Student: A tyrosine beside two glycines, in a loop near the target's C-terminus, stands out at this site. The target is a PssD/Cps14F family polysaccharide biosynthesis glycosyltransferase from Lactobacillales, possibly just one domain of it: MKKKSVKICMVSSSGGHLKELNELRMISEKYDTFQITELDKFSNIRIGNRQYYVRKIDRDEKYFFFNFLLIFIKTMVCFFRERPNIILTTGALVAYPACVIGKLMGAKVIFVESFARTKKLSLTGKLVYKFVDLFIVQWPTLSEKHPKAKYYGGLF

The starting design is a 68-residue minibinder: QPSPSHLFFSSALKVPEERYSGEKGEEQRKLDLEAFELVEKIIKFIIRYDLENGSHHGRDEALREFLQ

This is the structural model for those sequences.
């Protein structure tokens, strides 16, 4: 039976980040869940009960700050509508507005650094590291450098 | 910790106390903490299952049993 009074936002950029988020999809069998991810014509991964889409964004694009502001605003509108209790994300740039807005609204924030990050945190990871409630890394080299980070597994 | 830095950080990033005030707020705090801890356990389970079994085989069924 789903917990009616707890709502979880599952948010990621597209591509590999979304594939990693999809590994956590079974959370939606326990809790009411909505997804935020980038529009991507090659992706049909739907997680949770409701899906919201933001435009795809790249740090190097011409109007990055304007487009990032639009994502920030859309995420804010979505969070006022949905009022999630927990934010769960696998990164990257799309996750930053969700982490900030979620934390300011009193939600618990869980950030899972990408499997691709073996030695250095992502930019988004660096920006949110100090304020998220749980920061998970997938490589022991990262947990050794970052005391707040939790590491649950690897070949070593 | 410096008091001025602590007060500024608390003001700028303060978790709304009204979210958890009162009897219903205290119940919500417990539910949110329970969910937060369970989500961490689910993430750990998924990571550990693949490592210990070398594949995703049987993982969904095992996870459903864990979630009961």
């Amino acid at each position: 039976m789903k917990k009616k009074s707890v709502k979880i936002c599952m948010v990621s950029s597209s591509g590999g980040h979304l594939k990693e988020l999809n590994e956590l999809r079974m959370i939606s069998e326990k809790y009411d869940t909505f997804q935020i991810t980038e529009l991507d014509k090659f992706s049909n991964i739907r997680i949770g009960n409701r899906q919201y889409y933001v435009r795809k964004i790249d740090r190097d694009e011409k109007y990055f700050f304007f487009n990032f502001l639009l994502i920030f605003i859309k995420t804010m509108v979505c969070f006022f509508r949905e009022r999630p209790n927990i934010i769960l994300t696998t990164g990257a740039l799309v996750a930053y507005p969700a982490c900030v807005i979620g934390k300011l609204m009193g939600a618990k924030v869980i950030f899972v650094e990408s499997f691709a990050r073996t030695k250095k945190l992502s930019l988004t990871g660096k920006l949110v590291y100090k304020f998220v409630d749980l920061f998970i890394v997938q490589w022991p080299t990262l947990s050794e450098k970052h005391p707040k980070a939790k590491y649950y597994g690897g070949l070593f | 910790q410096p008091s001025p830095s602590h007060l500024f950080f608390s003001s700028a990033l303060k978790v709304p106390e009204e979210r958890y005030s009162g009897e219903k707020g205290e119940e919500q705090r417990k539910l949110d903490l329970e969910a937060f801890e369970l989500v961490e356990k689910i993430i750990k389970f998924i990571i550990r299952y693949d490592l210990e079994n070398g594949s995703h085989h049987g993982r969904d069924e095992a996870l459903r049993e864990f979630l009961q």

How does it sit?

Tutor: Its second helix runs across hydrophobic target residues to that tyrosine, Tyr152, with helices 1 and 3 touching on either side. All structures here are computed, and each edit's effect is inferred from those predictions rather than measured. Every mutant alters the binder and is compared with the working design, the best so far.

Student: Categorise Arg19→Leu/Ala35→Phe/Leu51→Ser: does it enhance affinity, reduce it or leave it alone?

Tutor: It reduces predicted affinity sharply, leaving no reliable pose. Originally, Arg19 in helix 1 hydrogen-bonds to the backbone of target Pro84 and Met105, which a leucine side chain cannot do. In helix 2, Ala35 rests on target Val6 and Tyr31, and Leu51 on target Gly153. Phenylalanine may crowd alanine's niche, but the effects cannot be separated.

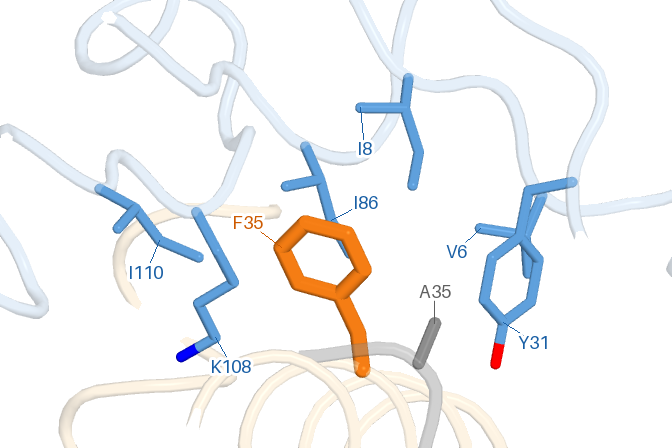
Ala35→Phe laid onto the earlier pose, with the old side chain gray, the new one orange, and target residues including Val6 and Tyr31 blue. Here and below, any dashes link polar atoms that lie close in one sampled model; some don't hold up in repeat predictions, and the text doesn't count them.

Student: Should Leu31→Tyr/Phe36→Asp/Arg48→Asn bind worse than the working design?

Tutor: Yes, far worse in the prediction. The pose changes, and none of these helix 2 positions holds a stable contact. Leu31 is marginal to begin with, but Arg48 gives up a hydrogen bond to the target Tyr152 backbone, and Phe36 leaves target Lys108, Ile110, Asp133 and Leu134. A carboxylate on that largely greasy patch is a plausible cause.

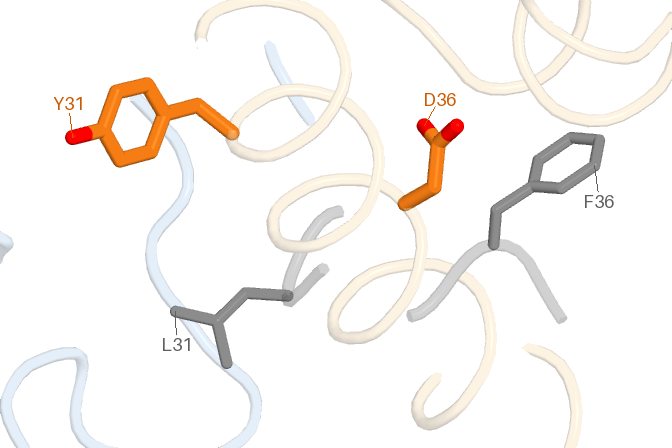
Phe36→Asp and Leu31→Tyr, with the old binder laid onto the new pose and no target residue close enough to draw.

Student: Is Val15→Gln/Glu34→Trp/Ile46→Tyr likely to harm binding?

Tutor: Yes, likely very harmful, with no dependable placement. Val15 in helix 1 and Glu34 in helix 2 only graze the target, whereas Ile46, further along helix 2, packs against target Glu23 and Leu24. Tyrosine may be too bulky there, though it is not tested alone.

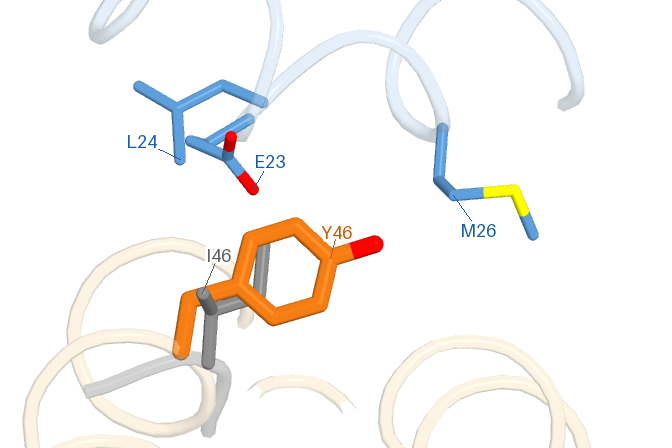
Ile46→Tyr with target Glu23, Leu24 and Met26.

Student: Predict the consequence of Glu34→Tyr for target engagement.

Tutor: Probably no change. Either side chain just brushes target Tyr31, so this edge position seems to offer an aromatic ring little to grip. The starting design stays.

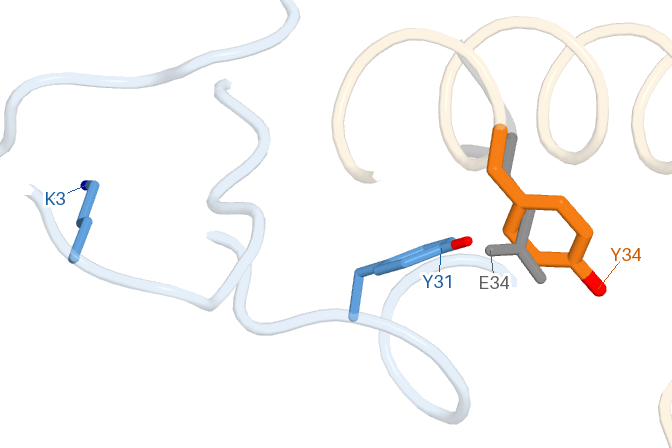
Glu34→Tyr with target Lys3 and Tyr31.

Student: Give me a call on Lys14→Glu/Leu38→Phe/Ile43→Thr: keep, cut or indifferent?

Tutor: Cut; predicted binding falls steeply, and no convincing pose emerges. Lys14 in helix 1 has no lasting contact to lose. In helix 2, Leu38 lies on target Lys30 and Tyr31, and Ile43 on target Leu24 and Ile136. Smaller, polar threonine may cover that hydrophobic pair poorly.

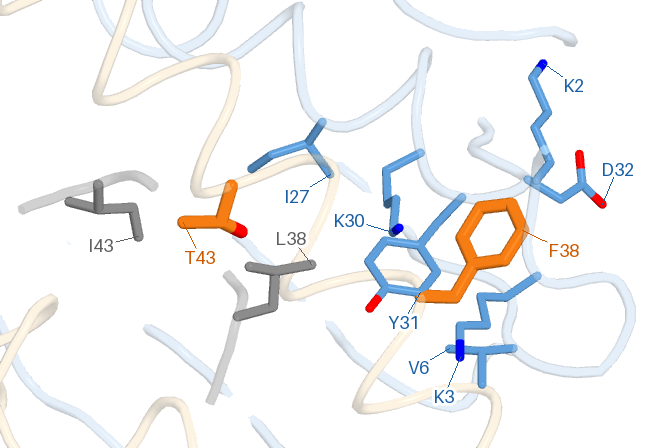
Leu38→Phe and Ile43→Thr laid onto the earlier pose, with target residues including Ile27, Lys30 and Tyr31.

Student: How would you categorise Pro16→Ala?

Tutor: Affinity-enhancing, by prediction. Proline touches target Met105 and Gly106, and alanine keeps only Met105, but the binder's Phe8 now reaches target Ile101, while its Phe9 and Ala12 meet target Leu104. Alanine restores a backbone NH and favors helix, so it may let helix 1 settle against the target. This becomes the working design.

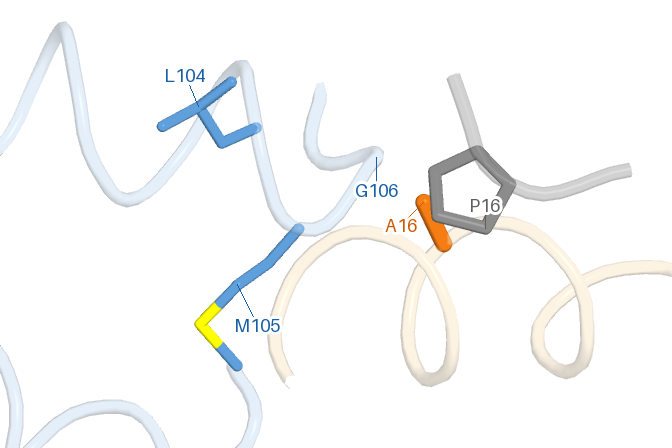
Pro16→Ala with target Leu104, Met105 and Gly106.

Student: Should Ser11→Pro bind worse?

Tutor: No, it is expected to bind about the same. Both residues sit on target Phe80. Elsewhere in helix 1, Phe8 loses packing while Glu18 gains a salt bridge to target Arg83, changes that may offset each other. Ser11 stays.

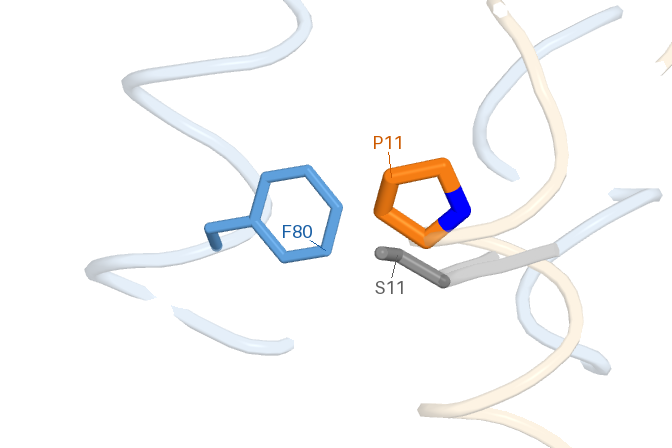
Ser11→Pro with target Phe80.

Student: Is Leu13→Val likely to be harmful?

Tutor: No, likely neutral. This helix 1 position only skims target Leu104 with either residue, so shortening it probably sacrifices little. Leucine stays.

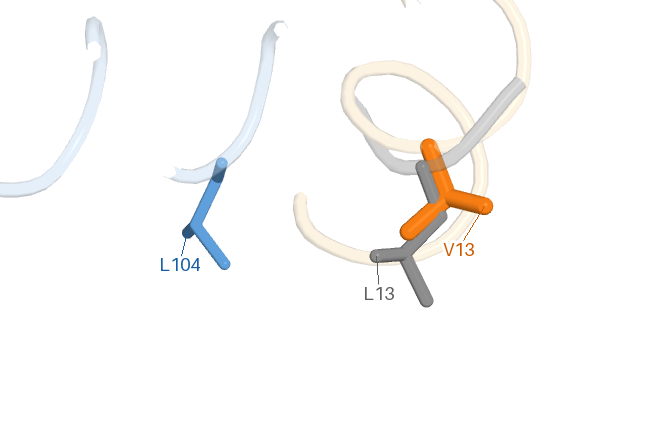
Leu13→Val with target Leu104.

Student: What would Ile42→Val/Leu63→Phe/Leu67→Thr do to engagement?

Tutor: Probably weaken it, so it is dropped. Position 42 in helix 2 still meets target Ile27. In helix 3, position 63 still meets target Met26, and Thr67 hydrogen-bonds to target Lys30, which leucine hardly reaches. The binder's Glu40 loses a salt bridge to target Lys150, but these contacts give no clear explanation.

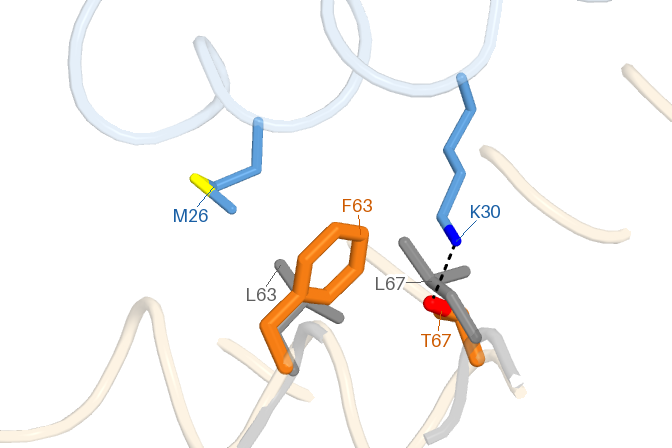
Leu63→Phe and Leu67→Thr with target Met26 and Lys30.

Student: Keep, cut or indifferent on Ser11→Val?

Tutor: Indifferent; predicted binding is flat. Valine lies against target Phe80 just as serine and proline do, suggesting that this spot accepts various small side chains without rewarding hydrophobicity. The working design is unchanged.

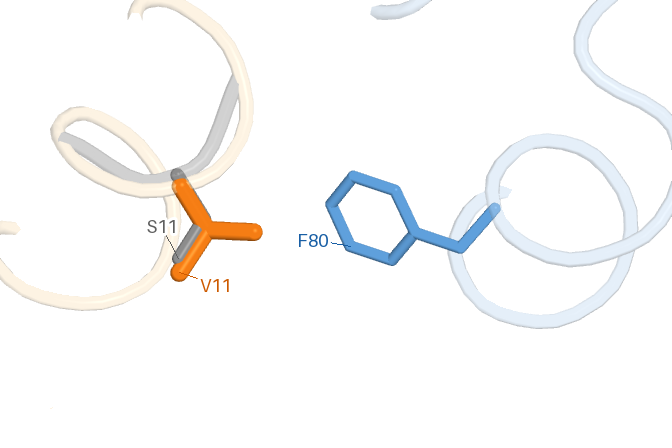
Ser11→Val with target Phe80.

Student: Which category fits Leu13→Ala/Leu31→Val/Asp32→Ser?

Tutor: Affinity-reducing, as modelled, so it is not kept. Positions 13 and 31 are peripheral before and after. Asp32 in helix 2 both hydrogen-bonds to and packs against target Asn85, while serine retains only the bond. That looser fit may matter, as may trimming two leucines that could support the binder's fold.

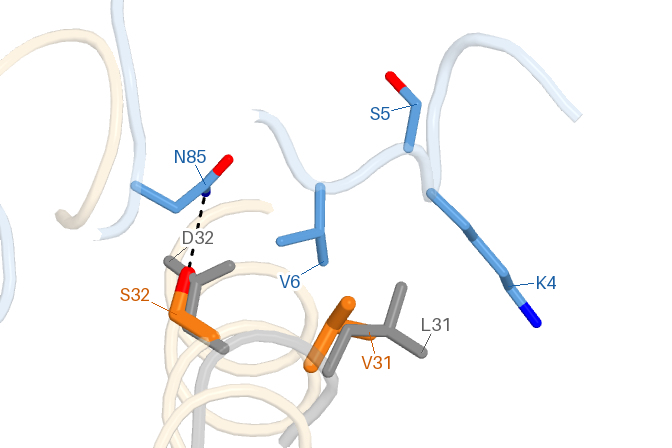
Asp32→Ser and Leu31→Val with target Lys4, Ser5, Val6 and Asn85.

Student: Would Tyr20→Ser bind worse than the working design?

Tutor: Yes, it is predicted to. Tyr20 in helix 1 only grazes target Gly106, and serine makes no consistent contact. However, the binder's Val15 also leaves target Phe80, and its Asp32 loses the hydrogen bond to target Asn85. The ring may help hold its neighbors in place, and it stays.

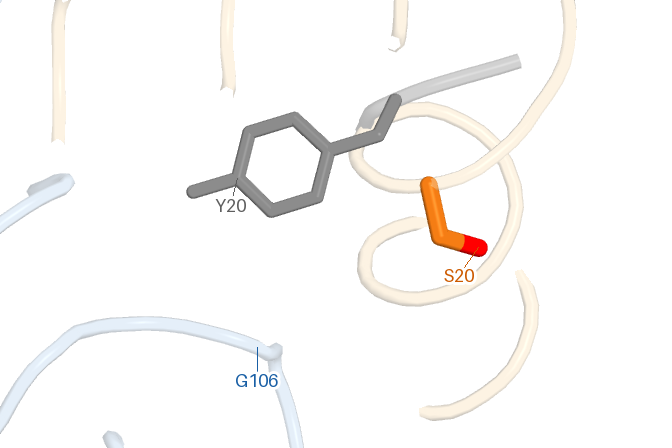
Tyr20→Ser with target Gly106.

Student: Is Lys44→Arg/Ile47→Met/Asp50→Ile likely to do harm?

Tutor: No, it is likely beneficial, and becomes the working design. All three lie late in helix 2. Arg44 rests on target Tyr152 as lysine does. Met47 keeps isoleucine's contacts with target Tyr152 through Leu155, and its longer, flexible chain also reaches target Ile136 and Gln138. Asp50 sits near the like charge of target Glu23, whereas Ile50 packs on target Leu155 and Phe156. Wider hydrophobic coverage and less repulsion could both help, though no single edit can take the credit.

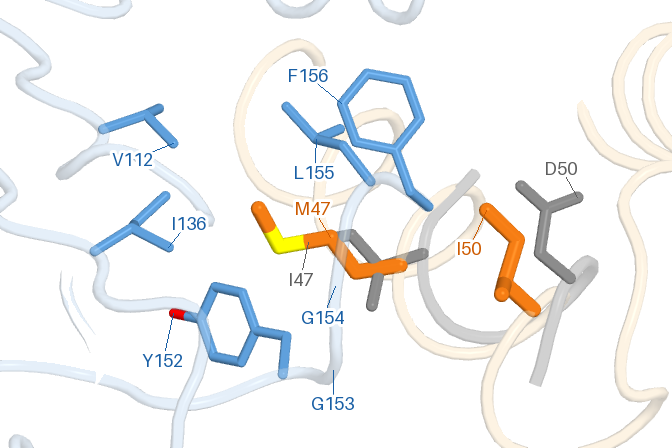
Ile47→Met and Asp50→Ile with target residues including Ile136, Tyr152, Leu155 and Phe156.

Student: Predict the effect of Leu51→Lys on engagement.

Tutor: Probably none. Leucine, late in helix 2, packs on target Gly153, while lysine only brushes target Tyr151 through Gly153. That packing appears dispensable, perhaps because lysine can turn toward water. Leu51 remains.

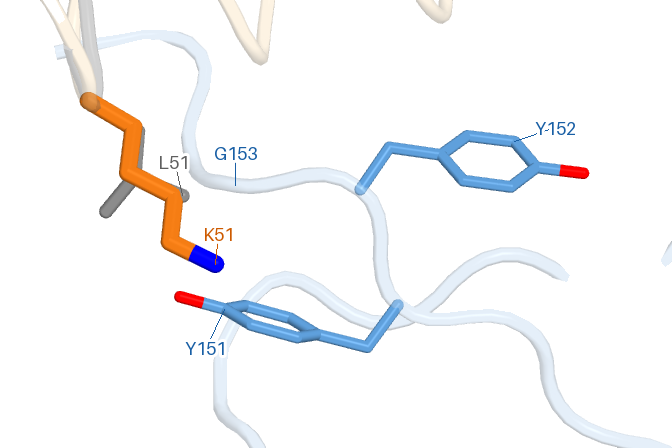
Leu51→Lys with target Tyr151, Tyr152 and Gly153.

Student: Your call on Tyr20→Thr/Gln28→Trp/Arg64→Pro?

Tutor: Cut; computed binding is far worse. In the working design, Tyr20 hydrogen-bonds to target Asn85 and packs on target Gly106, and threonine does neither. Position 28 in helix 2 trades a hydrogen bond to the target Ser5 backbone for packing on target Lys4. Pro64 loses arginine's hold on target Met26 and Glu29 and may distort helix 3, where Asp60 also loses its salt bridge to target Arg25.

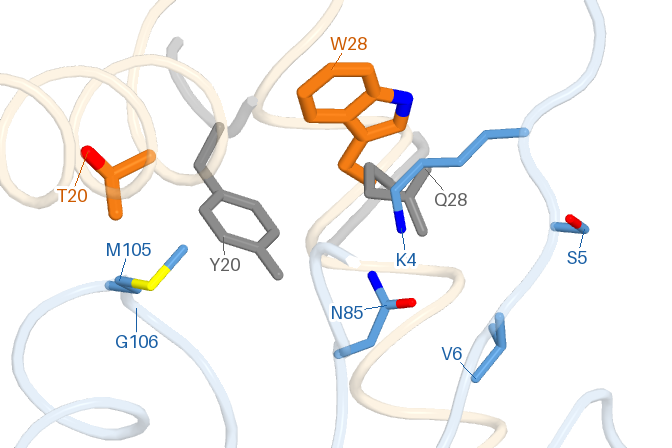
Gln28→Trp and Tyr20→Thr with target residues including Lys4, Ser5, Asn85 and Gly106.

Student: Categorise His56→Glu.

Tutor: Strongly affinity-reducing in the prediction, with no trustworthy pose. His56 lies in a binder loop without a stable target contact, so contacts do not explain this. It does hydrogen-bond to target Glu23 in the Glu34→Tyr mutant, so charge repulsion is conceivable, as is a disturbed loop.

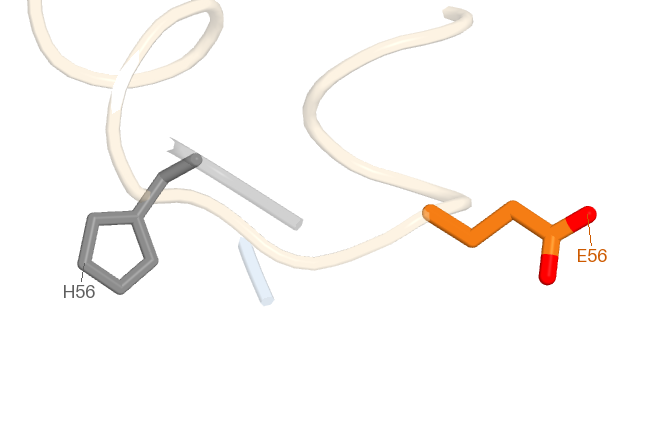
His56→Glu laid onto the earlier pose, with no target residue close enough to draw.

Student: Should Ala35→Phe/Arg44→Tyr/Met47→Lys bind worse?

Tutor: Yes, it is expected to be far worse, and finds no reliable pose. Lysine would put a charge where Met47 nestles among target Ile136, Tyr152 and Leu155, and tyrosine replaces Arg44 against target Tyr152. Both mutants containing Phe35 fare badly, which fits crowding near target Val6 and Tyr31, but each carries other edits.

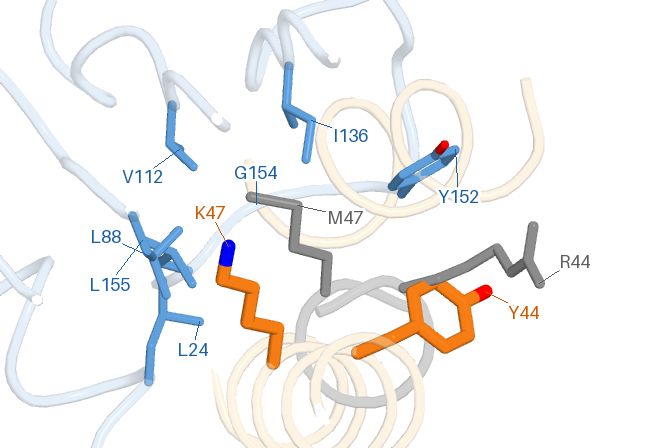
Met47→Lys and Arg44→Tyr laid onto the earlier pose, with target residues including Ile136, Tyr152 and Leu155.

Student: Which design comes out best?

Tutor: The one carrying Pro16→Ala/Lys44→Arg/Ile47→Met/Asp50→Ile, predicted to bind far better than the start, with a confidently modelled interface: QPSPSHLFFSSALKVAEERYSGEKGEEQRKLDLEAFELVEKIIRFIMRYILENGSHHGRDEALREFLQ

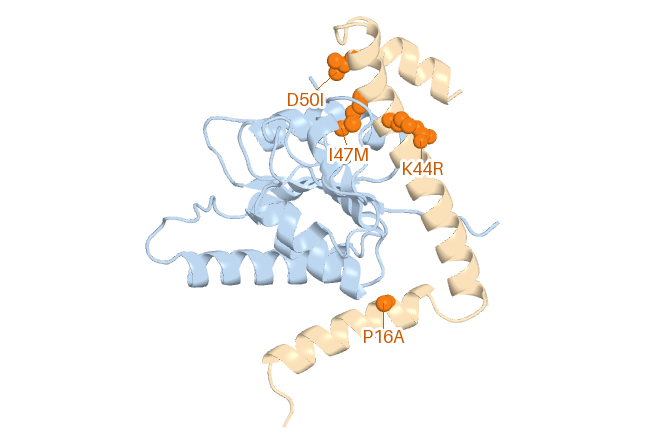
The final complex, with the target pale blue, the binder pale orange and side chains that differ from the start as orange spheres.

Student: So what does this target want from a binder?

Tutor: The predictions favor a hydrophobic stripe along helix 2: small Ala35, aromatic Phe36, and aliphatic Val39, Ile42, Ile43 and Ile46, covering target Tyr31, Ile110, Ile27, Leu24 and Ile136. Met47 and Ile50 extend it onto the target's C-terminal loop, with Arg44 against target Tyr152. Helix 1 does better with alanine than proline at 16, and with tyrosine than serine at 20.

Polar contacts frame the stripe. The binder's Arg19 and Gln28 hydrogen-bond to target backbone, its Asp32 meets target Asn85, and its Arg59, Asp60 and Arg64 pair with target Glu23, Arg25 and Glu29. Binder positions 11, 13, 34 and 51 tolerate the single edits tried.

The predictions argue against glutamate at binder position 56. More tentatively, since those edits come in groups, they argue against bulky rings at 35 and 46, polar or charged side chains at 36, 43 and 47, and proline at 64.